# Changing a minibinder against Sporomusaceae aspartate racemase

The target is aspartate racemase from Sporomusaceae.

Target sequence: MITIGILGGMGPMATADLFEKIIKNTPASTDQEHLKVIVYNNPQIPSRINAIINGTESPLKELISSAKLLEKAGAEVLVMPCNTAHFWYQDIQKAVNVKLINMIENTADYVKVQKLDSTEKFMLFASVATVKTEMYQKAFLAKGLVVLTPNIEEQKIVSLAIQEAKAGRIEDNSNNKLLSEIIFKYQQMGVSAFIAGCTEIPLLFPCISGNYQLIDPTKILAQTVVNQAMKINLKSSPTDLYCNL

Starting minibinder: DAAERARAREVLNDLLNMSLFDFVTFIKENDDDDDDDDDIEITQSYKVKKKGDYYYVIVNYTSSKGQSAEYRFRFPKGSGRGSYTYTKTLYPPR

Structure prediction before any mutation:
Amino acid sequence: MITIGILGGMGPMATADLFEKIIKNTPASTDQEHLKVIVYNNPQIPSRINAIINGTESPLKELISSAKLLEKAGAEVLVMPCNTAHFWYQDIQKAVNVKLINMIENTADYVKVQKLDSTEKFMLFASVATVKTEMYQKAFLAKGLVVLTPNIEEQKIVSLAIQEAKAGRIEDNSNNKLLSEIIFKYQQMGVSAFIAGCTEIPLLFPCISGNYQLIDPTKILAQTVVNQAMKINLKSSPTDLYCNL
Amino acid sequence: DAAERARAREVLNDLLNMSLFDFVTFIKENDDDDDDDDDIEITQSYKVKKKGDYYYVIVNYTSSKGQSAEYRFRFPKGSGRGSYTYTKTLYPPR
């Protein structure tokens, strides 16, 4: 079995969410059948969004230092529950010998395999930095998948909801109703599913009313890393078109 | 109905994950090989049928170690997650 390292703190609630999802997706009936996990919850990593948008202090030095700490502690695979931080993915990977799973590429691979419908459109809910750097758009396009992004006014609502969620306001997030309205609007325009392109968004969505399909990169990452740590190479496919549920 | 489709997809994903866990447990319990470091290749294929007030799911597994399995699930339309029944057939290597 392979030891997992979580490069976390971006934010702490998203880090806890990934750890919980790893546990819940591990086939184990005893404590000893669970995987060894090293969590480095480092909330002192400088703002990823501010560094990209406003040119403030880069998080890269702390990201590399955190990755090296996990590698030295015995992590054999790294996962980073923060979409925006993947802007520095290549720099981090070059700094360590341990494989860092690219959360965004992993999500694109998962969606491609699921074949949700070749005509399906996806709406990305993410930080303004993740949207502007086109990380999801490029990864999905490389797989033949179409990703839409909110307009300027809608992106402000998404950004405020993320900010409040990082501050711990989930049920009492002042933007939950507006997010519900955005979701409904895009469903009426033919959007099939919404991508939680910020790791705090899955925390909000139980509190957001409406009927929608959420693609949760954190859950997908948890499934991938568990399979890797257990040395399982899973090929999953539908055999019948009825899987367009 | 988008709400019903989303609920049904969540149930499907849970059933796929649960049956995978069960099949991995079966592989490990029947593994006479003492080399636990080898990768296991697993193929999961599935189909879903709607019939009446139910969804029927058939999941088939094969492993690189020769095991295979079939899981047959049924869950009602409009039900919550814990409302399914199933049968399974497990085949040891060869």
């Amino acid at each position: 079995m392979i030891t997992i390292g979580i490069l976390g703190g971006m934010g702490p609630m998203a880090t806890a969410d990934l750890f919980e999802k790893i546990i819940k997706n591990t086939p184990a009936s005893t404590d000893q059948e669970h995987l060894k996990v090293i969590v480095y919850n480092n909330p002192q990593i400088p703002s990823r969004i501010n560094a990209i948008i406003n040119g403030t202090e880069s998080p890269l030095k702390e990201l590399i230092s955190s990755a090296k700490l996990l590698e030295k502690a015995g992590a054999e695979v790294l996962v980073m529950p923060c979409n925006t931080a993947h802007f520095w993915y290549q720099d981090i990977q070059k700094a360590v010998n341990v494989k860092l799973i690219n959360m965004i590429e992993n999500t694109a691979d998962y969606v491609k395999v699921q074949k949700l419908d070749s005509t399906e459109k996806f709406m990305l809910f993410a930080s303004v930095a993740t949207v502007k750097t086109e990380m999801y758009q490029k990864a999905f396009l490389a797989k033949g998948l179409v990703v839409l992004t909110p307009n300027i006014e809608e992106q402000k609502i998404v950004s405020l909801a993320i900010q409040e969620a990082k501050a711990g306001r989930i049920e009492d997030n002042s933007n939950n109703k507006l997010l519900s309205e955005i979701i409904f609007k895009y469903q009426q325009m033919g959007v099939s599913a919404f991508i939680a392109g910020c790791t705090e968004i899955p925390l909000l969505f139980p509190c957001i009313s409406g009927n929608y399909q959420l693609i949760d990169p954190t859950k997908i990452l948890a499934q991938t890393v568990v399979n890797q740590a257990m040395k399982i190479n899973l090929k999953s496919s539908p055999t019948d078109l009825y899987c367009n549920l | 109905d988008a709400a019903e489709r989303a609920r049904a997809r969540e149930v499907l994903n849970d059933l796929l994950n649960m049956s995978l866990f069960d099949f991995v447990t079966f592989i490990k319990e029947n593994d006479d090989d003492d080399d636990d470091d080898d990768d296991i290749e697993i193929t999961q294929s599935y189909k879903v049928k709607k019939k009446g007030d139910y969804y029927y799911v058939i999941v088939n597994y094969t492993s690189s170690k020769g095991q295979s399995a079939e899981y047959r699930f049924r869950f009602p339309k409009g039900s919550g997650r814990g409302s399914y029944t199933y049968t399974k057939t497990l085949y040891p290597p060869r």

All structures here are computed, not measured, and each change in binding reflects how a structure prediction model rates that candidate's interface.

## p.Gln44Arg

Each candidate is compared with its parent, the best design so far. Gln44, in the binder's first strand, pairs its backbone with target Lys235 and Ser237 and hydrogen-bonds to Ser236. What does a positively charged arginine do here?

The score is essentially unchanged, and the parent stays. The candidate's placement is uncertain, so its contacts cannot explain why.

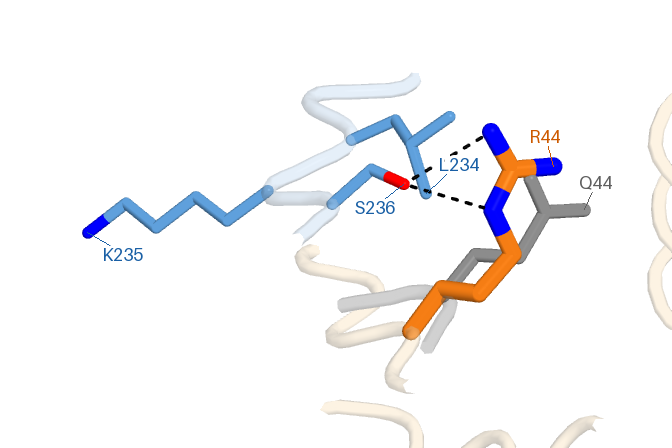
Binder p.Gln44Arg near target Leu234, Lys235 and Ser236, with the old side chain gray, the new one orange and target residues blue. In every panel, a dashed line is a polar contact in that particular model; the text goes by what most predictions agree on, which may be fewer bonds.

## p.Tyr46Trp

Further along the strand, Tyr46 pairs with target Ser237 and Thr239 and rests against Pro238 and Cys243. How does a larger aromatic fare?

It is predicted to be advantageous and becomes the parent. Trp46 keeps the pairing and packing, reaches target Gln114 and hydrogen-bonds to Ser236, although binder Ala3 loosens from Asn211. The broader indole probably covers more surface while offering a well-placed NH donor.

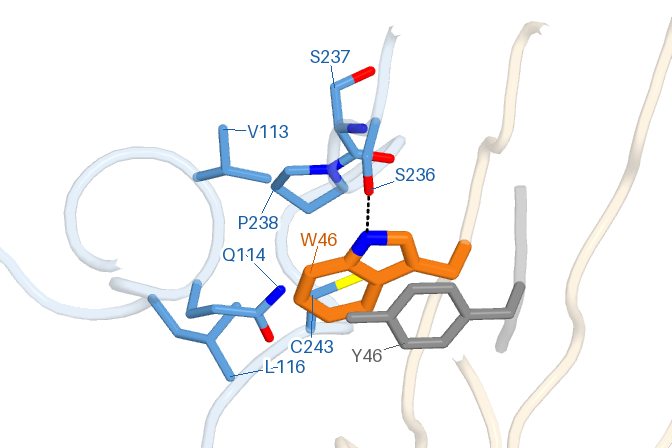
Binder p.Tyr46Trp with target Gln114, Ser236, Ser237, Pro238 and Cys243.

## p.Asp39Glu

Binder loop residue Asp39 touches target Lys231 and hydrogen-bonds to Asn233. Does lengthening the acid matter?

The change is predicted to be tolerated and is not kept. Glu39 only grazes both residues, and binder Asp37 loses its backbone hydrogen bond to Lys231, suggesting that these loop contacts contribute little.

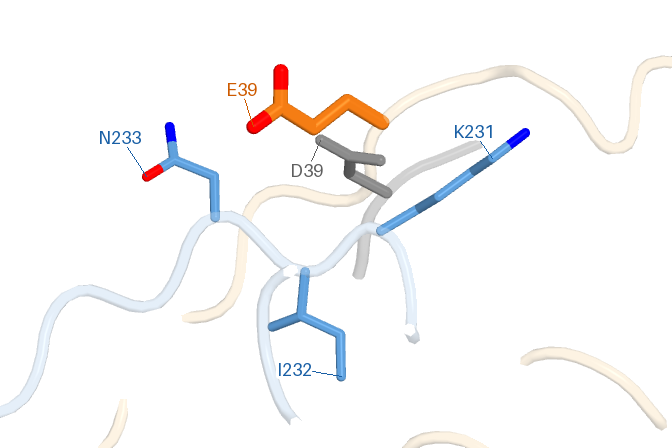
Binder p.Asp39Glu beside target Lys231, Ile232 and Asn233.

## p.Gln44Val

Binder Gln44 still pairs with the target strand and bonds to Ser236. What happens with valine, a common strand residue?

A large predicted loss follows, with no reliable binding arrangement. Since arginine is tolerated, the position may need length and a polar tip, both of which valine lacks.

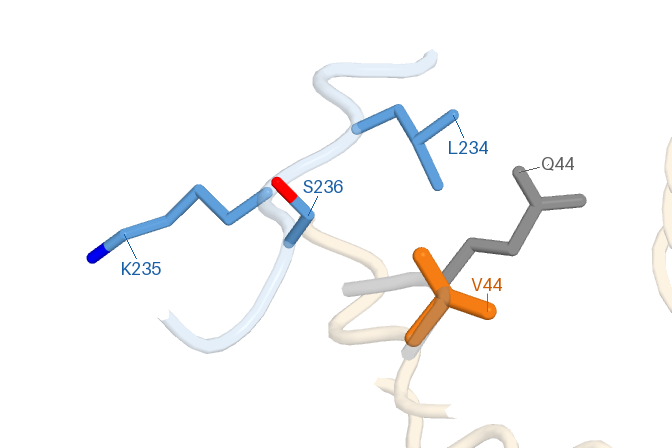
Binder p.Gln44Val beside target Leu234, Lys235 and Ser236.

## p.Ala3Leu

Ala3, early in the binder's first helix, just brushes target Gln187 and Asn211. What comes of a bigger hydrophobic group?

Predicted affinity holds steady, so alanine stays. Leu3 does lie against Gln187, but a greasy side chain probably gains little from such a polar partner.

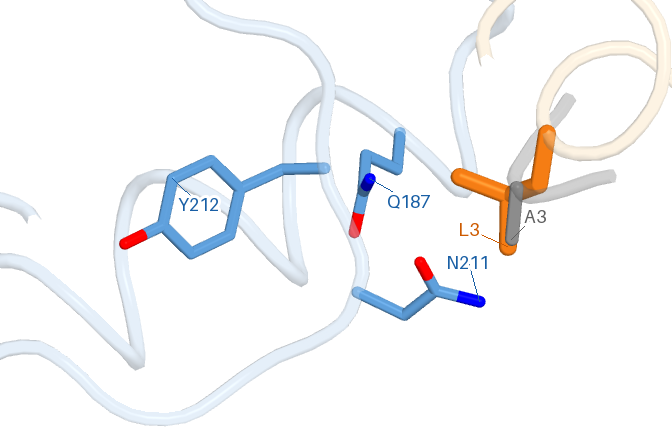
Binder p.Ala3Leu near target Gln187, Asn211 and Tyr212.

## p.Thr43Tyr

Thr43, in the binder's first strand, has only a glancing contact with target Lys235. How does a ring suit this spot?

The candidate is far inferior by the score and cannot be docked with confidence. Thr43 lies between residues that pair with the target, so added bulk or the loss of a strand-favoring threonine may disturb that pairing.

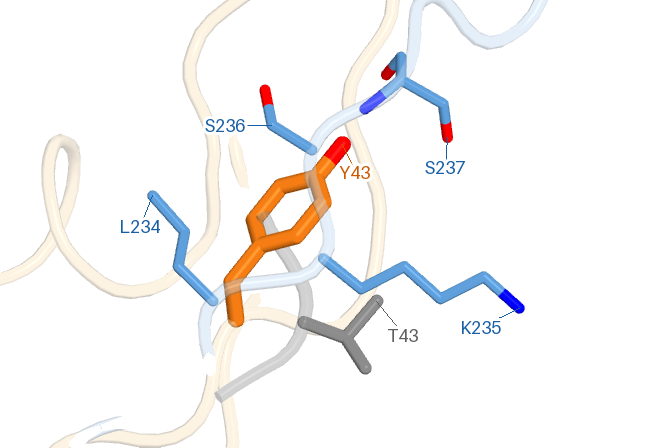
Binder p.Thr43Tyr, laid onto the parent's pose, with target Leu234, Lys235, Ser236 and Ser237.

## p.Ile40Gln

Ile40 opens the binder strand, making backbone hydrogen bonds with target Lys231 and Asn233. What if its side chain turns polar?

This is expected to reduce affinity, and the modelled position becomes unreliable. Although the bonds belong to the backbone, a hydrophobic side chain may help hold the strand in place.

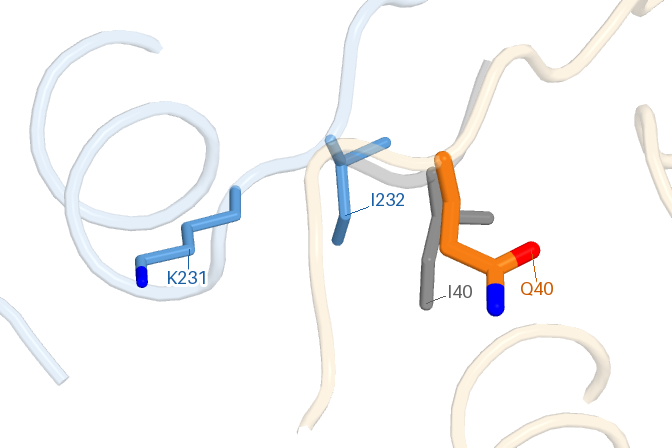
Binder p.Ile40Gln beside target Lys231 and Ile232.

## p.Ile40Leu

With binder Ile40 still pairing with target Lys231 and Asn233, how does its isomer leucine compare?

The two are level by the score, and isoleucine remains. Leu40 preserves the pairing and leans on target Ile232, suggesting that aliphatic character counts for more than the exact branching.

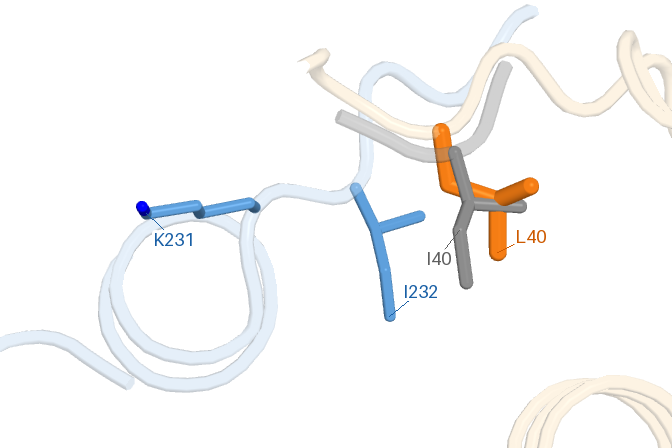
Binder p.Ile40Leu beside target Lys231 and Ile232.

## p.Asp14Asn

Asp14, on the binder's first helix, forms a salt bridge with target Lys219. What does removing the charge do?

The prediction hardly moves, and the parent stands. Asn14 scarcely reaches Lys219, while binder Asp36 gains a backbone hydrogen bond to Lys231. The bridge appears dispensable, as solvent-exposed ones often are.

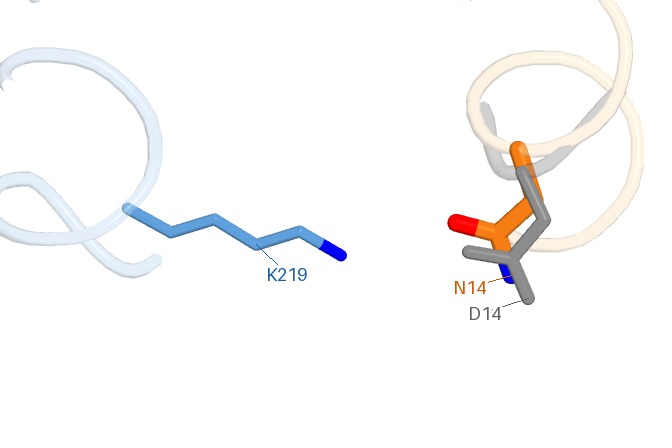
Binder p.Asp14Asn with target Lys219.

## p.Lys50Glu

Binder strand residue Lys50 skims Asn244 and Leu245 at the target's C-terminus. Does reversing its charge register?

The reversal is predicted to be neutral and is left behind. Glu50 stays just as distant, probably too peripheral for its charge to matter.

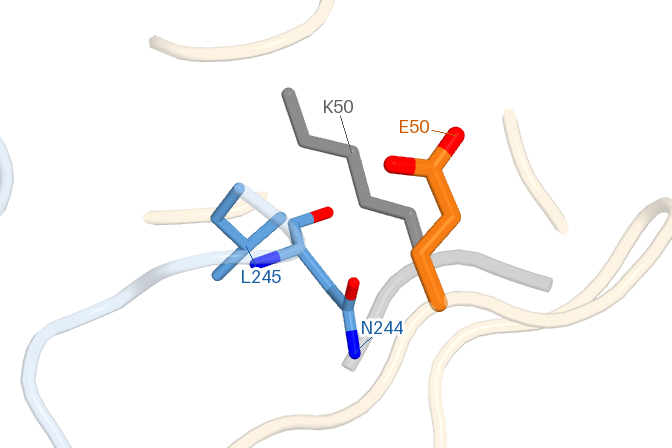
Binder p.Lys50Glu near target Asn244 and Leu245.

## p.Ile40Trp

Binder Ile40 meets target Lys231 and Asn233 through its backbone. How does a much larger hydrophobic residue perform here?

The result is a predicted loss, without a trustworthy placement. Given that leucine is tolerated, the indole may be the wrong size or shape for the start of this strand.

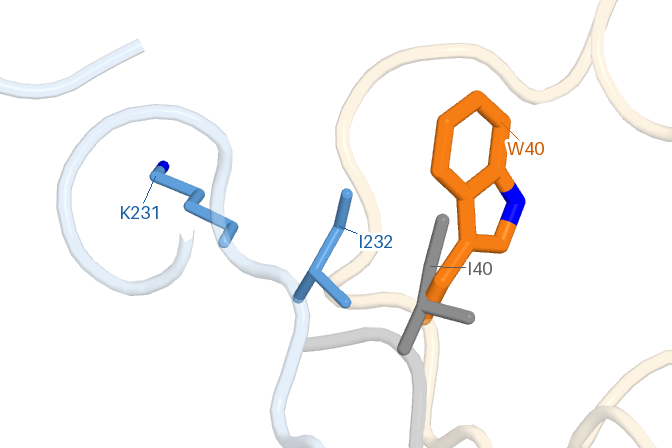
Binder p.Ile40Trp beside target Lys231 and Ile232.

## p.Asn17Trp

Asn17, on the binder's first helix, hydrogen-bonds to target Asn25. What follows when tryptophan replaces this small amide?

The change is expected to enhance affinity greatly and is carried forward. Trp17 retains a hydrogen bond to Asn25 and packs against it, Gln223 and Asn227. Binder Ala3 also regains its contact with Asn211. The indole likely fills space against the target's helices while preserving the polar link.

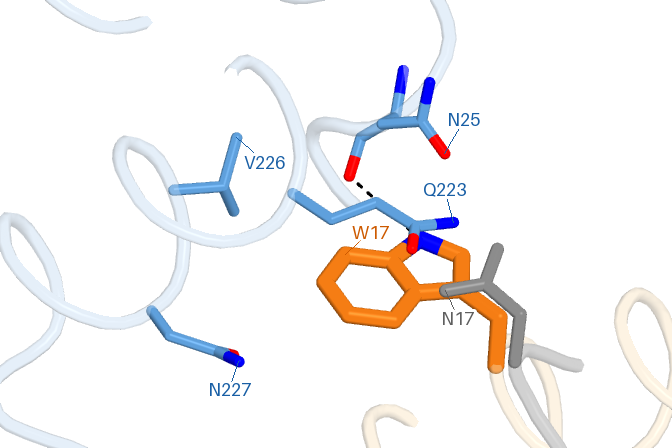
Binder p.Asn17Trp among target Asn25, Gln223, Val226 and Asn227.

## p.Gln44Glu

Binder Gln44 bonds to target Ser236 between backbone partners Lys235 and Ser237. What does an acid of nearly identical shape do?

It is predicted to be damaging. Glu44 keeps those bonds and touches Leu234, while binder Ala6 slips off Tyr212, so the local contacts offer little explanation. Glutamine and arginine both donate side-chain hydrogen bonds, whereas glutamate and valine cannot, which may be the distinction.

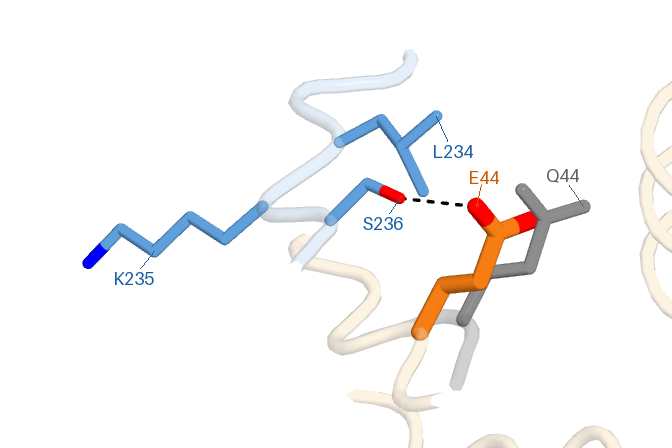
Binder p.Gln44Glu beside target Leu234, Lys235 and Ser236.

## p.Arg9Gln

In the current parent, binder helix residue Arg9 lies against target Leu116 and Gln213 and forms a salt bridge with Glu120. How does a shorter, neutral side chain fare?

This candidate is superior by the score and takes over as parent. Gln9 gives up the bridge but hydrogen-bonds to the backbone of Gln114 and Leu116 and adds packing on Lys115. Nearby, binder Ala2 meets Ser192, Leu12 meets Leu116, and Arg5 forms a salt bridge with Asp117. The smaller amide probably lets the helix settle more closely.

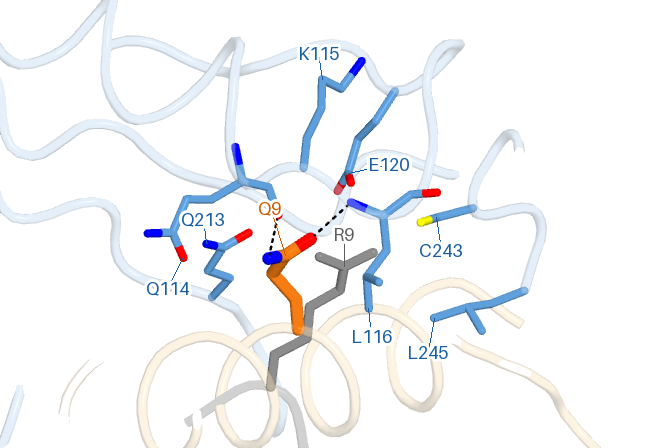
Binder p.Arg9Gln with target Gln114, Lys115, Leu116, Glu120 and Gln213.

## p.Ile40Glu

The backbone of binder Ile40 pairs with target Lys231 and Asn233. What is the effect of a negative charge near that lysine?

Predicted affinity falls sharply. Glu40 keeps the pairing but forms no salt bridge, and the contacts alone do not account for the drop. Together with glutamine, leucine and tryptophan, it points to a preference for a medium aliphatic side chain.

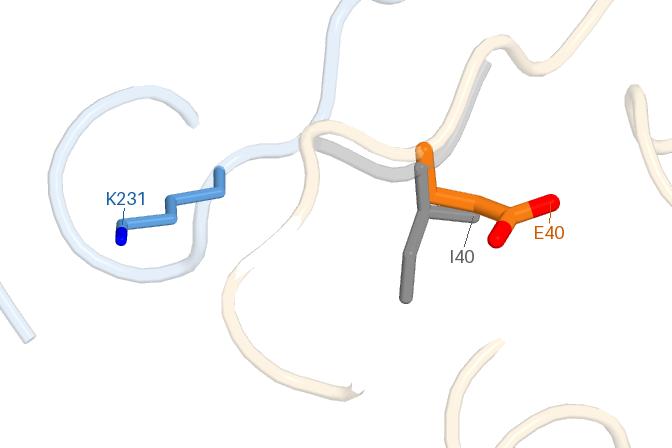
Binder p.Ile40Glu with target Lys231.

## p.Phe21Met

Phe21, on the binder's first helix, rests on target Pro27, Val226 and Met230. How does a flexible hydrophobic chain compare with the ring?

Methionine brings a predicted gain and joins the parent. Met21 packs only against Pro27. Elsewhere, binder Glu10 gains a hydrogen bond to the backbone of Leu214, and Trp46 loses contact with Leu116. Less local packing does not explain a gain, but a slimmer neighbor for Trp17 may let the helix adjust.

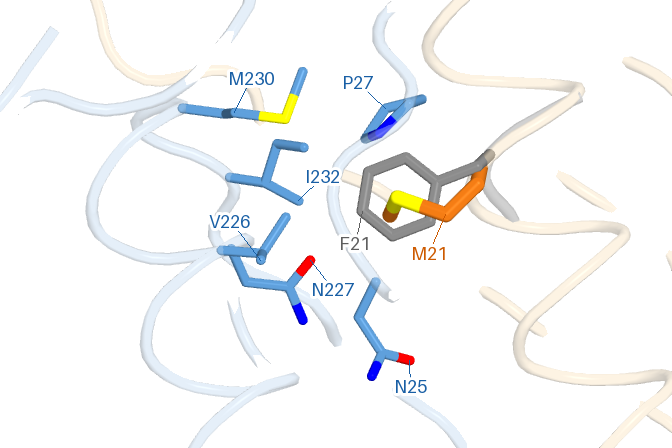
Binder p.Phe21Met with target Asn25, Pro27, Val226, Met230 and Ile232.

## p.Asp39Ile

Asp39, in the binder loop, touches and hydrogen-bonds to target Asn233. What happens if it becomes hydrophobic?

The swap is predicted to be tolerated and is not adopted. Ile39 loses the hydrogen bond but lies against Lys231 and Asn233. As with glutamate, the position seems undemanding.

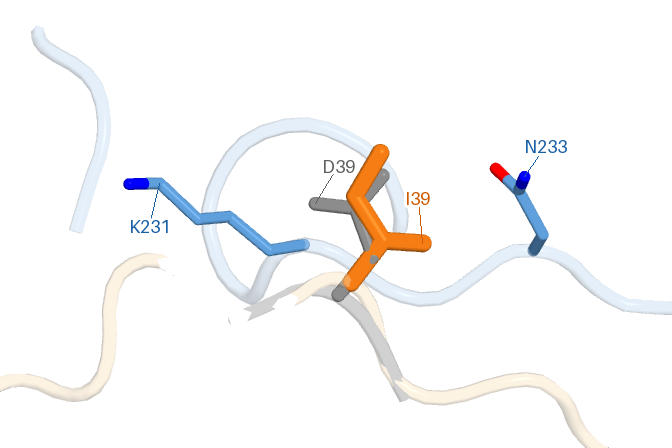
Binder p.Asp39Ile beside target Lys231 and Asn233.

## p.Glu41Asp

Binder strand residue Glu41 also touches and hydrogen-bonds to target Asn233. Does shortening it matter?

No real difference is predicted, so glutamate stays. Asp41 keeps the hydrogen bond with less packing, and binder Arg5 picks up a contact with Leu245. Either acid apparently reaches far enough.

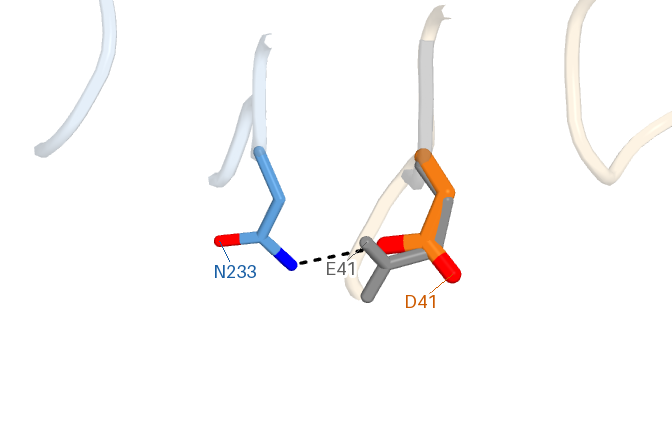
Binder p.Glu41Asp with target Asn233.

## The resulting design

The best design combines p.Tyr46Trp, p.Asn17Trp, p.Arg9Gln and p.Phe21Met. It is far superior to the start by the score, and its interface is predicted with confidence.

Final minibinder: DAAERARAQEVLNDLLWMSLMDFVTFIKENDDDDDDDDDIEITQSWKVKKKGDYYYVIVNYTSSKGQSAEYRFRFPKGSGRGSYTYTKTLYPPR

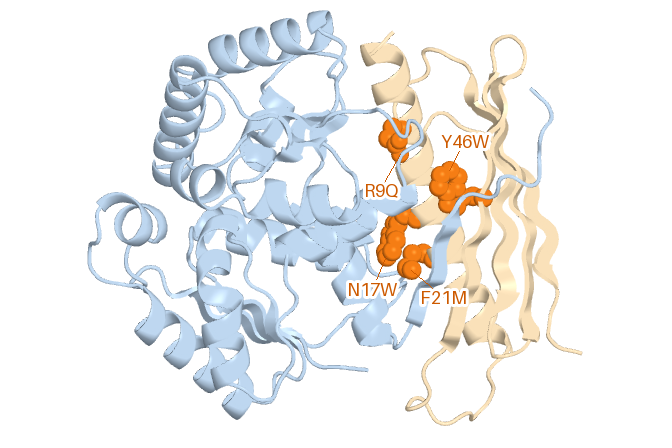
The whole final complex, with the target pale blue, the binder pale orange and side chains that differ from the start as orange spheres.

## What this target wants from a binder

The predictions favor a binder that pairs a strand with the target from Lys231 to Thr239 and lays a helix alongside. The strand's backbone bonds run through binder positions 40, 42, 44 and 46. Position 40 prefers isoleucine or leucine, and Ile42 packs on target Ile232 and Leu234. Position 44 suits a long hydrogen-bond donor such as glutamine, with arginine tolerated but its placement uncertain. At 46, tryptophan is favored for spanning target Gln114 and Pro238 while bonding to Ser236.

On the binder helix, the largest predicted gain comes from tryptophan at 17, which combines a hydrogen bond to target Asn25 with broad packing. A neutral amide at 9 suits the target backbone at Gln114 and Leu116, and methionine is preferred to phenylalanine at 21, against Pro27. Binder Leu20 and Val24 add hydrophobic contact with target Leu234, Met230 and Ile232.

The changes tried at binder positions 3, 14, 39, 41 and 50 make little predicted difference, even when they remove a salt bridge or hydrogen bond. Every predicted loss falls in the pairing strand, where the predictions argue against glutamine, glutamate or tryptophan at 40, tyrosine at 43, and valine or glutamate at 44.